# Reading an Acidic, Aromatic Face: An Antibody Fv Against Ferredoxin

Ferredoxin, here from bacteria, is a small iron-sulfur protein that carries electrons. The face considered here mixes several demands. Acidic side chains crowd its loops, aromatic rings lie on neighboring strands, and a stretch of serine and glycine offers little but its backbone. A binder must balance the negative charge, cover the rings, and come close to the small residues without clashing.

The binder is an antibody Fv, with one heavy-chain domain (VH) and one light-chain domain (VL). Every structure and every shift in binding described below is computed by a model that judges predicted interfaces; none is measured. Residues are numbered sequentially along each chain.

Target, ferredoxin: MRVTVDFDRCASSGTCVQLVPDVFEIRDDGYLYLLNEEPDDARWDDLQEAADSCPTEAISISDG

Starting design: VH: QVQLVESGGGLVKPGGSLRLSCVSSGFTFGDFAMSWVRQAPGGGLEWVANIFGLGTLTYYVDSVKGRFTSSRDNTKNSLFLQLNSLRAEDTGIYYCTRDDQKFDNWGQGTLVTVSS VL: DVVLTQSPLSLPVILGQPASISCRSSQSLLNEYGETRLNWFQQRPGQSPRRLIYKVSERDSGVPERFSGSGSGTDFTLEISRVEAEDVGIYYCMQQFEGPLTFGQGTKVEIK

The predicted pose of the binder on its target:
């Protein structure tokens, strides 16, 4: 799977880092970063929960 | 309308402590990262700390690490900065602002004076 | 740390005339995602800072069109096409390229 983040929309609540800390990192510049843009498909449910929890819909997940 | 109101500044001796507060309205506070920025006498601005929405992750400028602690209570729309072991160079106006919204809204500031 | 150097530090201007403020970075602010996270703030006398421009050239809502930002890499400029009395104050650039976040030292704009 592939994960992307829209920096213009990003609101850094910290929820996605709590849910999937090996994929997401928030840095001291205030932005959300991806540690792994192509996580294992076994992580799909956790990543979908992170994307659904984003208040600004900044996180996208796709099969490709 | 986003509003941010700081309080808790005052005059304190070196080595003393203060607790700053920032009360917010007009947005869902818990969704957003917040920052503290201070302004020295003479005008210089320095980013001091941030804290992300859940309150579990914080970053600090090196000069305040171990002395300052940022926290938040999302049920009260409130941001806090605990200032310990204060030094003369910590003197300034302390602002709260929205970090992850690229510093789009600032409070009016609260004055901290550290003097013998 | 990224150091931002503004020039001039003091800028006396005549009402109705243009003003230009330079901000130079100790390193390029273009990140690996193609964004340049350089912002401009205005602080009027006795007030808190107000964001004018983000991402080099994006004007905030409610900011007059006489304010414009430009630049790339290490060199950035804030321009006021015709200075008005309410433009008196201190202008700061600020970077969000890497932590710790840093500001320029400020440019004081005064009517002369």
């Amino acid at each position: 799977m592939r994960v992307t983040v829209d920096f213009d929309r990003c609101a850094s609540s910290g929820t996605c880092v709590q849910l999937v800390p090996d994929v997401f990192e928030i840095r001291d510049d205030g932005y959300l970063y991806l540690l792994n843009e192509e996580p294992d498909d076994a992580r799909w449910d956790d990543l979908q929960e992170a994307a659904d929890s984003c208040p600004t819909e900044a996180i996208s997940i796709s099969d490709g | 309308q986003v509003q941010l109101v700081e309080s808790g500044g005052g005059l304190v001796k070196p080595g003393g402590s203060l607790r700053l507060s920032c009360v917010s309205s007009g947005f869902t506070f818990g969704d957003f990262a917040m920052s503290w920025v201070r302004q020295a006498p003479g005008g210089g601005l320095e980013w001091v700390a941030n804290i992300f929405g859940l309150g579990t992750l914080t970053y600090y400028v090196d000069s305040v690490k171990g002395r300052f602690t940022s926290s938040r209570d999302n049920t009260k729309n409130s941001l806090f900065l605990q200032l310990n072991s204060l030094r003369a160079e910590d003197t300034g106006i302390y602002y709260c602002t929205r970090d992850d919204q690229k510093f789009d809204n600032w409070g009016q500031g609260t004055l901290v004076t550290v003097s013998s | 740390d990224v150091v931002l150097t503004q020039s001039p530090l003091s800028l006396p201007v005549i009402l109705g005339q243009p003003a230009s403020i330079s901000c130079r970075s100790s390193q390029s602010l273009l990140n690996e995602y193609g964004e340049t996270r350089l912002n401009w703030f205005q602080q009027r006398p006795g007030q808190s800072p107000r964001r004018l421009i983000y991402k080099v050239s994006e004007r905030d809502s409610g900011v007059p069109e006489r304010f414009s930002g430009s630049g790339s890499g290490t060199d950035f400029t804030l321009e006021i096409s015709r200075v008005e009395a309410e433009d008196v104050g201190i202008y700061y650039c600020m970077q969000q390229f890497e932590g710790p976040l840093t500001f320029g030292q400020g440019t004081k704009v005064e009517i002369k």

On the target, the acids are D8, D28, D29 and E37, the rings are F7, Y31 and Y33, and the small stretch is S12, S13 and G14. R27 is a lone basic residue among them. The model cannot place the starting design on this face with any confidence, so its old contacts are unknown in the first steps.

## VH D99→W

D99 sits in CDR-H3, the heavy-chain loop that often reaches deepest into an interface. The change swaps a small acid for a large aromatic side chain. Predicted affinity is essentially unchanged, and the parent stays. The variant has no reliable interface either, so no contact explains the result.

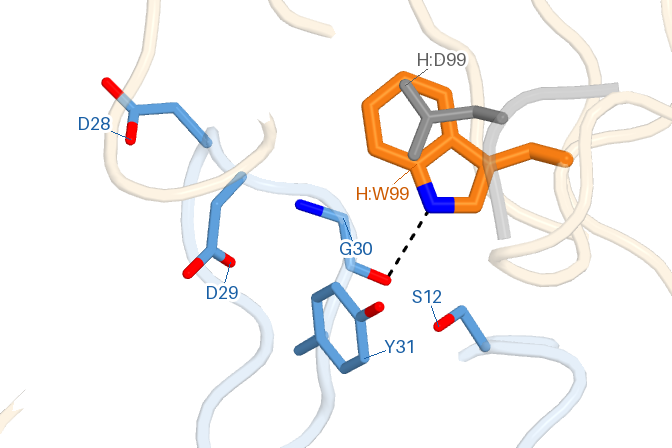
Close-up of VH D99→W, with target residues S12, D28, D29, G30 and Y31. Each close-up shows one of several predicted models, with close polar atoms joined by dashes; the text follows the consensus of the predictions, so the two can differ.

## VL Q96→K

Q96 lies in CDR-L3. Lysine keeps a long, polar side chain but adds a positive charge, which on paper suits an acidic surface. The change is expected to make no real difference, and the parent is kept. With the binder still not dependably placed, the charge cannot be matched to a partner.

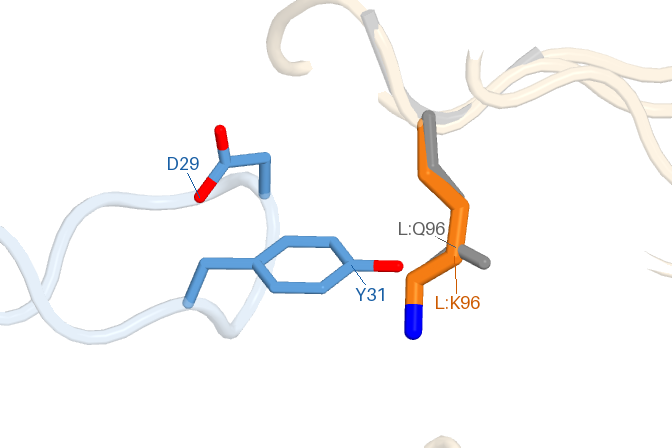
Close-up of VL Q96→K, with target residues D29 and Y31.

## VH D100→G

D100 is the neighbor of D99 in CDR-H3. Glycine removes both its side chain and its negative charge. The step is expected neither to help nor to hurt, so the parent carries on. No trustworthy contacts appear before or after, and the reason stays open.

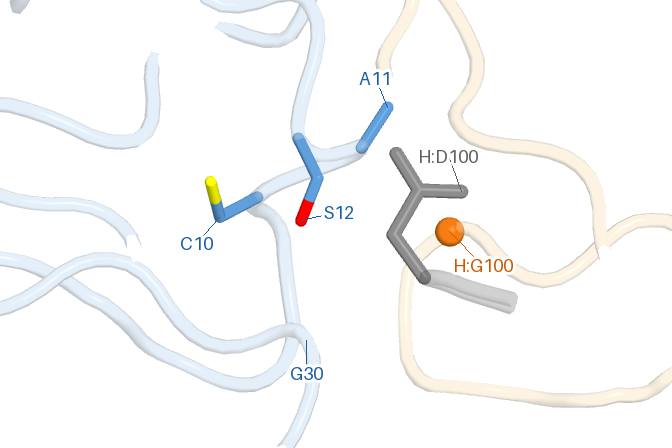
Close-up of VH D100→G, with target residues C10, A11, S12 and G30.

## VH Y59→A

Y59 is in CDR-H2. Alanine strips away its aromatic ring and hydroxyl, leaving a single methyl group. This change is expected to reduce affinity, and the parent stands. The model offers no firm contacts for either version, but the loss of a large side chain able to both stack and hydrogen-bond is a plausible cause.

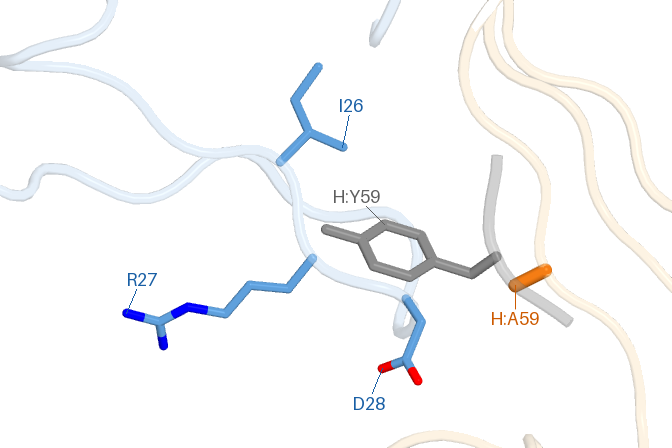
Close-up of VH Y59→A, with target residues I26, R27 and D28.

## VL R37→Y

R37 belongs to CDR-L1. Tyrosine is also large and can hydrogen-bond, but it lacks arginine's positive charge. Predicted affinity is lower, and the parent remains. Without a dependable interface the cause is uncertain, though losing a positive charge against an acidic face may contribute.

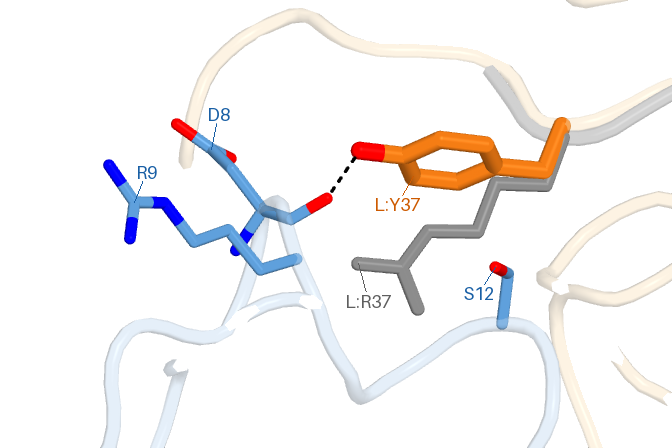
Close-up of VL R37→Y, with the old binder laid onto the new pose and target residues D8, R9 and S12.

## VH D100→Q

This step returns to D100 in CDR-H3, now replacing the acid with a neutral, polar side chain of greater length. Predicted affinity does not move appreciably, and the parent is retained. As with glycine here, no interface can be read with confidence. The starting design seems indifferent to what this position carries.

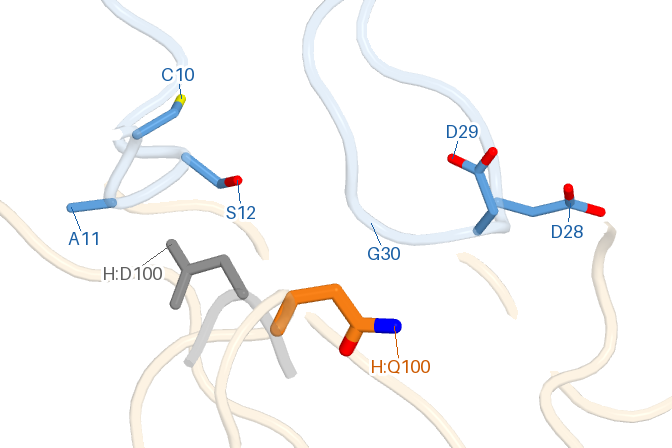
Close-up of VH D100→Q, with target residues C10, A11, S12, D28, D29 and G30.

## VL L101→T

L101 is near the end of CDR-L3. Threonine is smaller and more polar than leucine. The change is expected to hurt, so the parent goes on unaltered. The contacts are again unresolved; lost nonpolar surface is one possible reason.

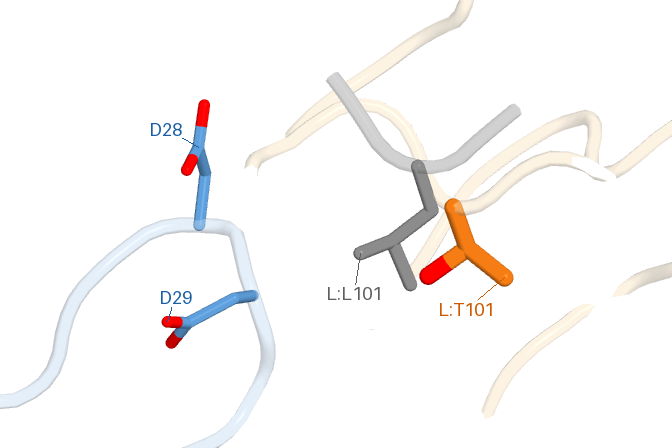
Close-up of VL L101→T, with target residues D28 and D29.

## VH F52→T + D99→W

Two changes arrive together. In CDR-H2, F52 gives up its ring for a small, polar threonine; in CDR-H3, D99 again becomes tryptophan. The parent's contacts at both sites are still unknown.

Predicted affinity is higher, and the pair becomes the new parent. The model now settles on an interface: T52 touches target I26, while W99 lies against G30 and Y31. An aromatic side chain beside Y31 makes chemical sense. Still, D99→W alone left the starting design unchanged, and F52→T has not been tried alone, so the gain belongs to the pair.

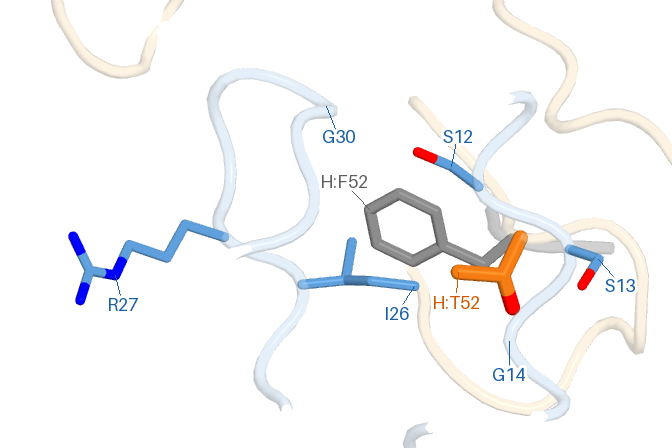
Close-up of VH F52→T from this paired step, with target residues S12, S13, G14, I26, R27 and G30.

## VL R37→E

With an interface in view, R37 of CDR-L1 can be seen at work. It forms a salt bridge with target D29, lies along Y31 and hydrogen-bonds to target Y33. Glutamate reverses its charge.

The change is expected to reduce affinity greatly, and the parent is kept. The model no longer finds a dependable interface. A negative side chain would face D29 with repulsion where there had been attraction, which probably accounts for much of the loss.

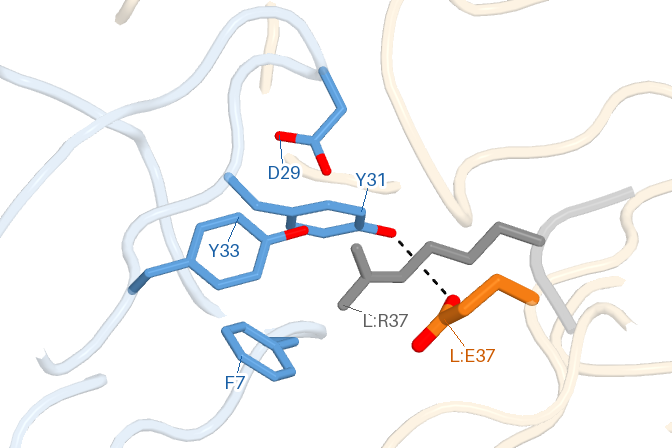
Close-up of VL R37→E, with target residues F7, D29, Y31 and Y33.

## VL R37→V

The same arginine, with the same three partners, is now replaced by valine, which is short, nonpolar and uncharged. Predicted affinity is lower, though the drop is less severe than with glutamate, and the parent holds. Confidence in the interface is lost here too. Valine can supply neither the salt bridge nor the hydrogen bond, but it adds no repulsion.

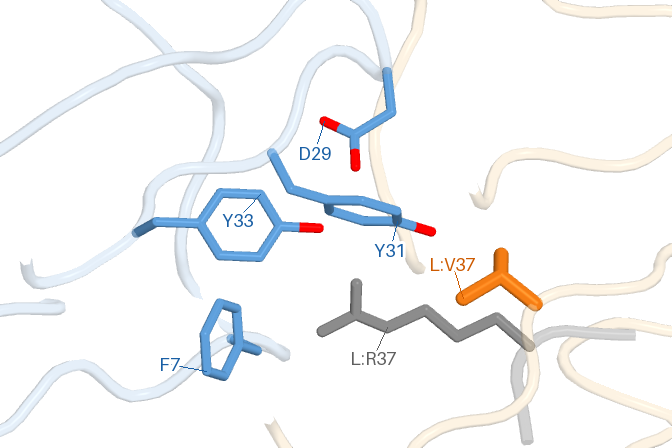
Close-up of VL R37→V, with target residues F7, D29, Y31 and Y33.

## VH A33→L

A33, in CDR-H1, pairs backbone to backbone with target A11 and touches S12. Leucine extends the nonpolar side chain.

This is expected to enhance affinity by a large margin, and it gives a new parent. The backbone pairing and the S12 contact persist, and L33 also reaches G30. Elsewhere, VL E32 meets target Y33, and VL Y33 hydrogen-bonds to the backbone of L34, while R37 loses its hydrogen bond to target Y33. The likeliest reason is the added nonpolar contact.

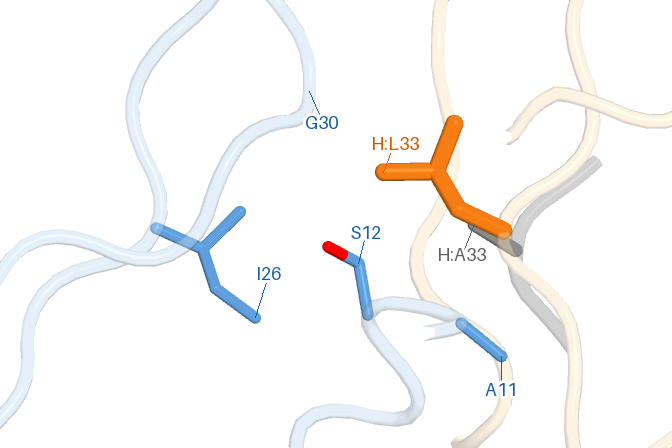
Close-up of VH A33→L, with target residues A11, S12, I26 and G30.

## VH G53→K

G53 in CDR-H2 has no side chain, and its backbone hydrogen-bonds with the backbone of target S12 and S13. Lysine puts a long, charged chain at this point.

The change is expected to hurt badly, so the parent is unchanged. The model can no longer place the interface reliably. Bulk where backbones meet closely is the probable obstacle, even though a positive charge might seem welcome on this face.

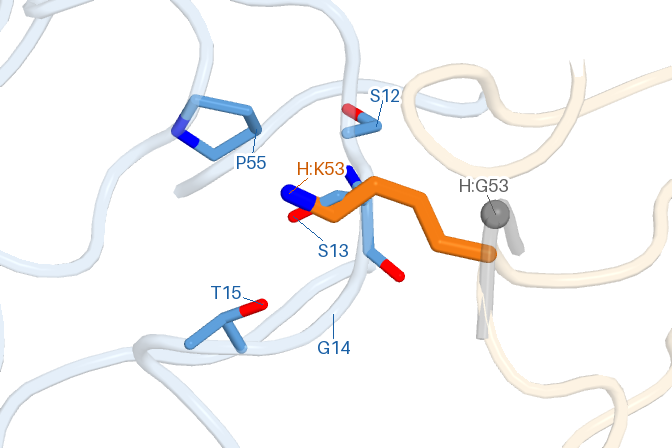
Close-up of VH G53→K, with the variant laid onto the earlier design's pose and target residues S12, S13, G14, T15 and P55.

## VL Q96→K, on the current parent

The lysine change in CDR-L3 is tried in the altered background. Here Q96 rests against target Y31.

Predicted affinity is higher this time, and the variant becomes the parent. K96 keeps the Y31 contact, and VH Q101 gains a hydrogen bond to D8. No salt bridge is seen for the lysine, but a positive charge in acidic surroundings is a reasonable explanation. The same change made no difference in the starting design, so its value appears to depend on background.

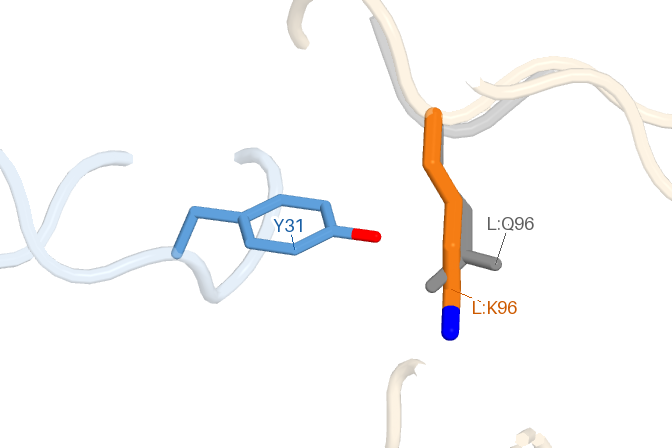
Close-up of VL Q96→K, with target residue Y31.

## VL L101→P

L101 in CDR-L3 now has a visible contact, against target D29. Proline is compact and restricts the backbone.

The step is expected to help, and proline is carried forward. P101 still touches D29, so the local contact does not explain the gain. Around it, VH L57 reaches V17 and R37 recovers its hydrogen bond to target Y33. VL E35 moves away from F7 and the like-charged D8, VH K102 leaves D8, and VL E32 comes near the like-charged E37. A stiffer loop may be part of the answer.

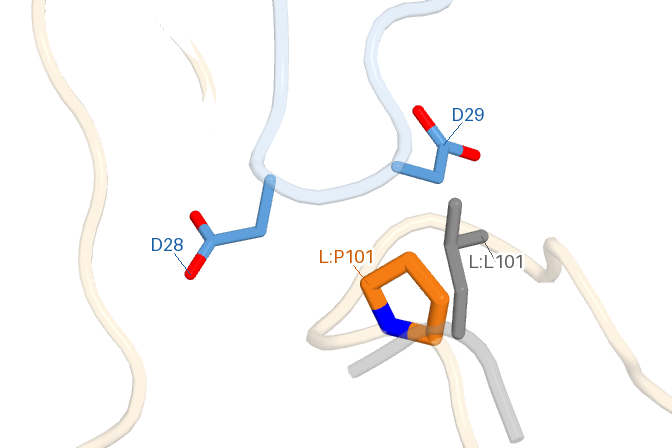
Close-up of VL L101→P, with target residues D28 and D29.

## VL K96→Q

This step reverses the lysine change. K96 lies against target D29 and Y31.

Predicted affinity is lower, and the parent keeps its lysine. Q96 still touches Y31 and hydrogen-bonds to the backbone of D29. VL K55 gains a salt bridge with D8, but VL E35 returns close to that acid, and VH Q101 gives up its hydrogen bond there. The lost positive charge at position 96 seems to outweigh the new bonds.

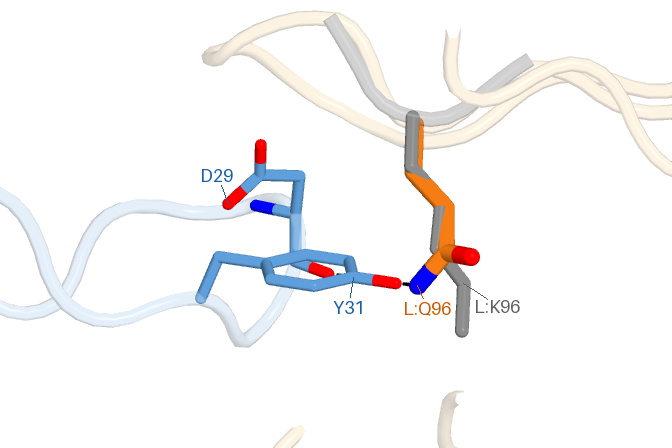
Close-up of VL K96→Q, with target residues D29 and Y31.

## VH Y59→A + VL G99→S

Y59 in CDR-H2 hydrogen-bonds to the backbone of target I26 and covers I26, R27 and D28. G99 in CDR-L3 pairs backbone to backbone with D29. Alanine and serine replace them together.

The pair is expected to reduce affinity sharply, and the parent survives intact. A59 keeps only D28, while S99 trades its backbone pairing for a hydrogen bond to D28. Losing tyrosine's broad contact is a likely contributor, since Y59→A also hurt by itself earlier. The share due to serine is unknown.

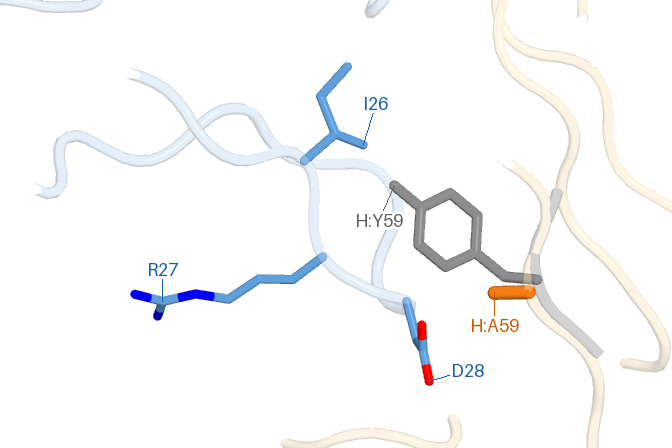
Close-up of VH Y59→A from this paired step, with target residues I26, R27 and D28.

## VH T52→I + VL Y33→W

T52 in CDR-H2 touches target G14 and I26. VL Y33, in CDR-L1, lies against target F7 and Y33 and hydrogen-bonds to the backbone of L34. The changes bring in a larger nonpolar side chain and a larger aromatic one.

Together they are expected to hurt, and the parent is not replaced. I52 keeps I26 but loses G14; W33 keeps both rings but not the hydrogen bond. VH L54 gains Q18 as L57 loses V17. The missing hydrogen bond may matter, but the two changes cannot be separated.

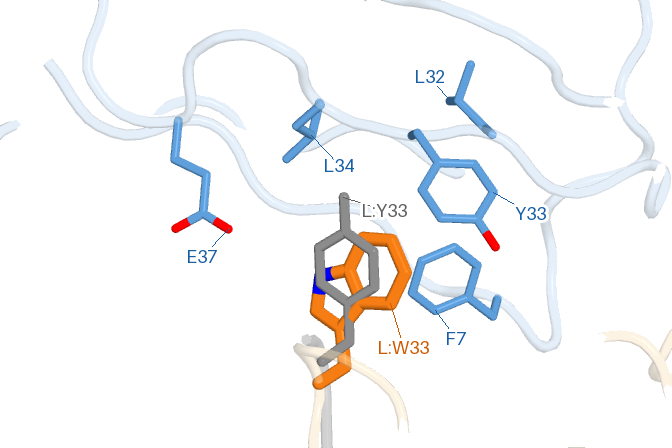
Close-up of VL Y33→W from this paired step, with target residues F7, L32, Y33, L34 and E37.

## The final design

The best design carries VH A33→L, F52→T and D99→W with VL Q96→K and L101→P. Its predicted affinity is far higher than that of the starting design, and the model places its interface with confidence.

Final design: VH: QVQLVESGGGLVKPGGSLRLSCVSSGFTFGDFLMSWVRQAPGGGLEWVANITGLGTLTYYVDSVKGRFTSSRDNTKNSLFLQLNSLRAEDTGIYYCTRWDQKFDNWGQGTLVTVSS VL: DVVLTQSPLSLPVILGQPASISCRSSQSLLNEYGETRLNWFQQRPGQSPRRLIYKVSERDSGVPERFSGSGSGTDFTLEISRVEAEDVGIYYCMQKFEGPPTFGQGTKVEIK

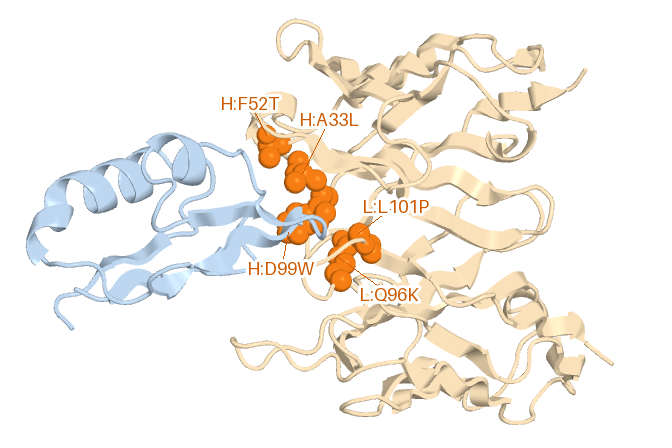
The whole final complex, with the target in pale blue, the binder in pale orange, and the side chains that differ from the start as orange spheres.

## What this target wants from a binder

The predictions favor a heavy chain that comes close to the small stretch. At VH 53, glycine allows backbone pairing with S12 and S13, and lysine is strongly disfavored. At VH 33, leucine is preferred to alanine, adding nonpolar contact near S12 and G30. VH 59 calls for tyrosine, which covers I26, R27 and D28; alanine is a poor substitute.

Tryptophan at VH 99 touches A11, S12, G30 and Y31 in the final model, but its benefit is seen only alongside threonine at VH 52. VH 100 tolerates glycine or glutamine in the starting design, which says little about later backgrounds.

On the light chain, positive charge is the clearer theme. VL 37 favors arginine over tyrosine, valine and, above all, glutamate. In the final model this arginine serves Y31 and target Y33; its salt bridge with D29 appears only in an earlier parent. VL 96 favors lysine over glutamine once the interface has formed. VL 101 favors proline over leucine, while threonine was worse than leucine in the starting design.

Acids are not excluded everywhere: VL E98 and E32 both form salt bridges with R27, though E32 also sits near E37. Keeping VL Y33 and G99 is prudent, but each was changed only in a pair, so their separate worth is unproven. Above all, the predictions advise against adding negative charge beside D29, placing bulk against the serine backbone, or trimming the tyrosine that covers I26.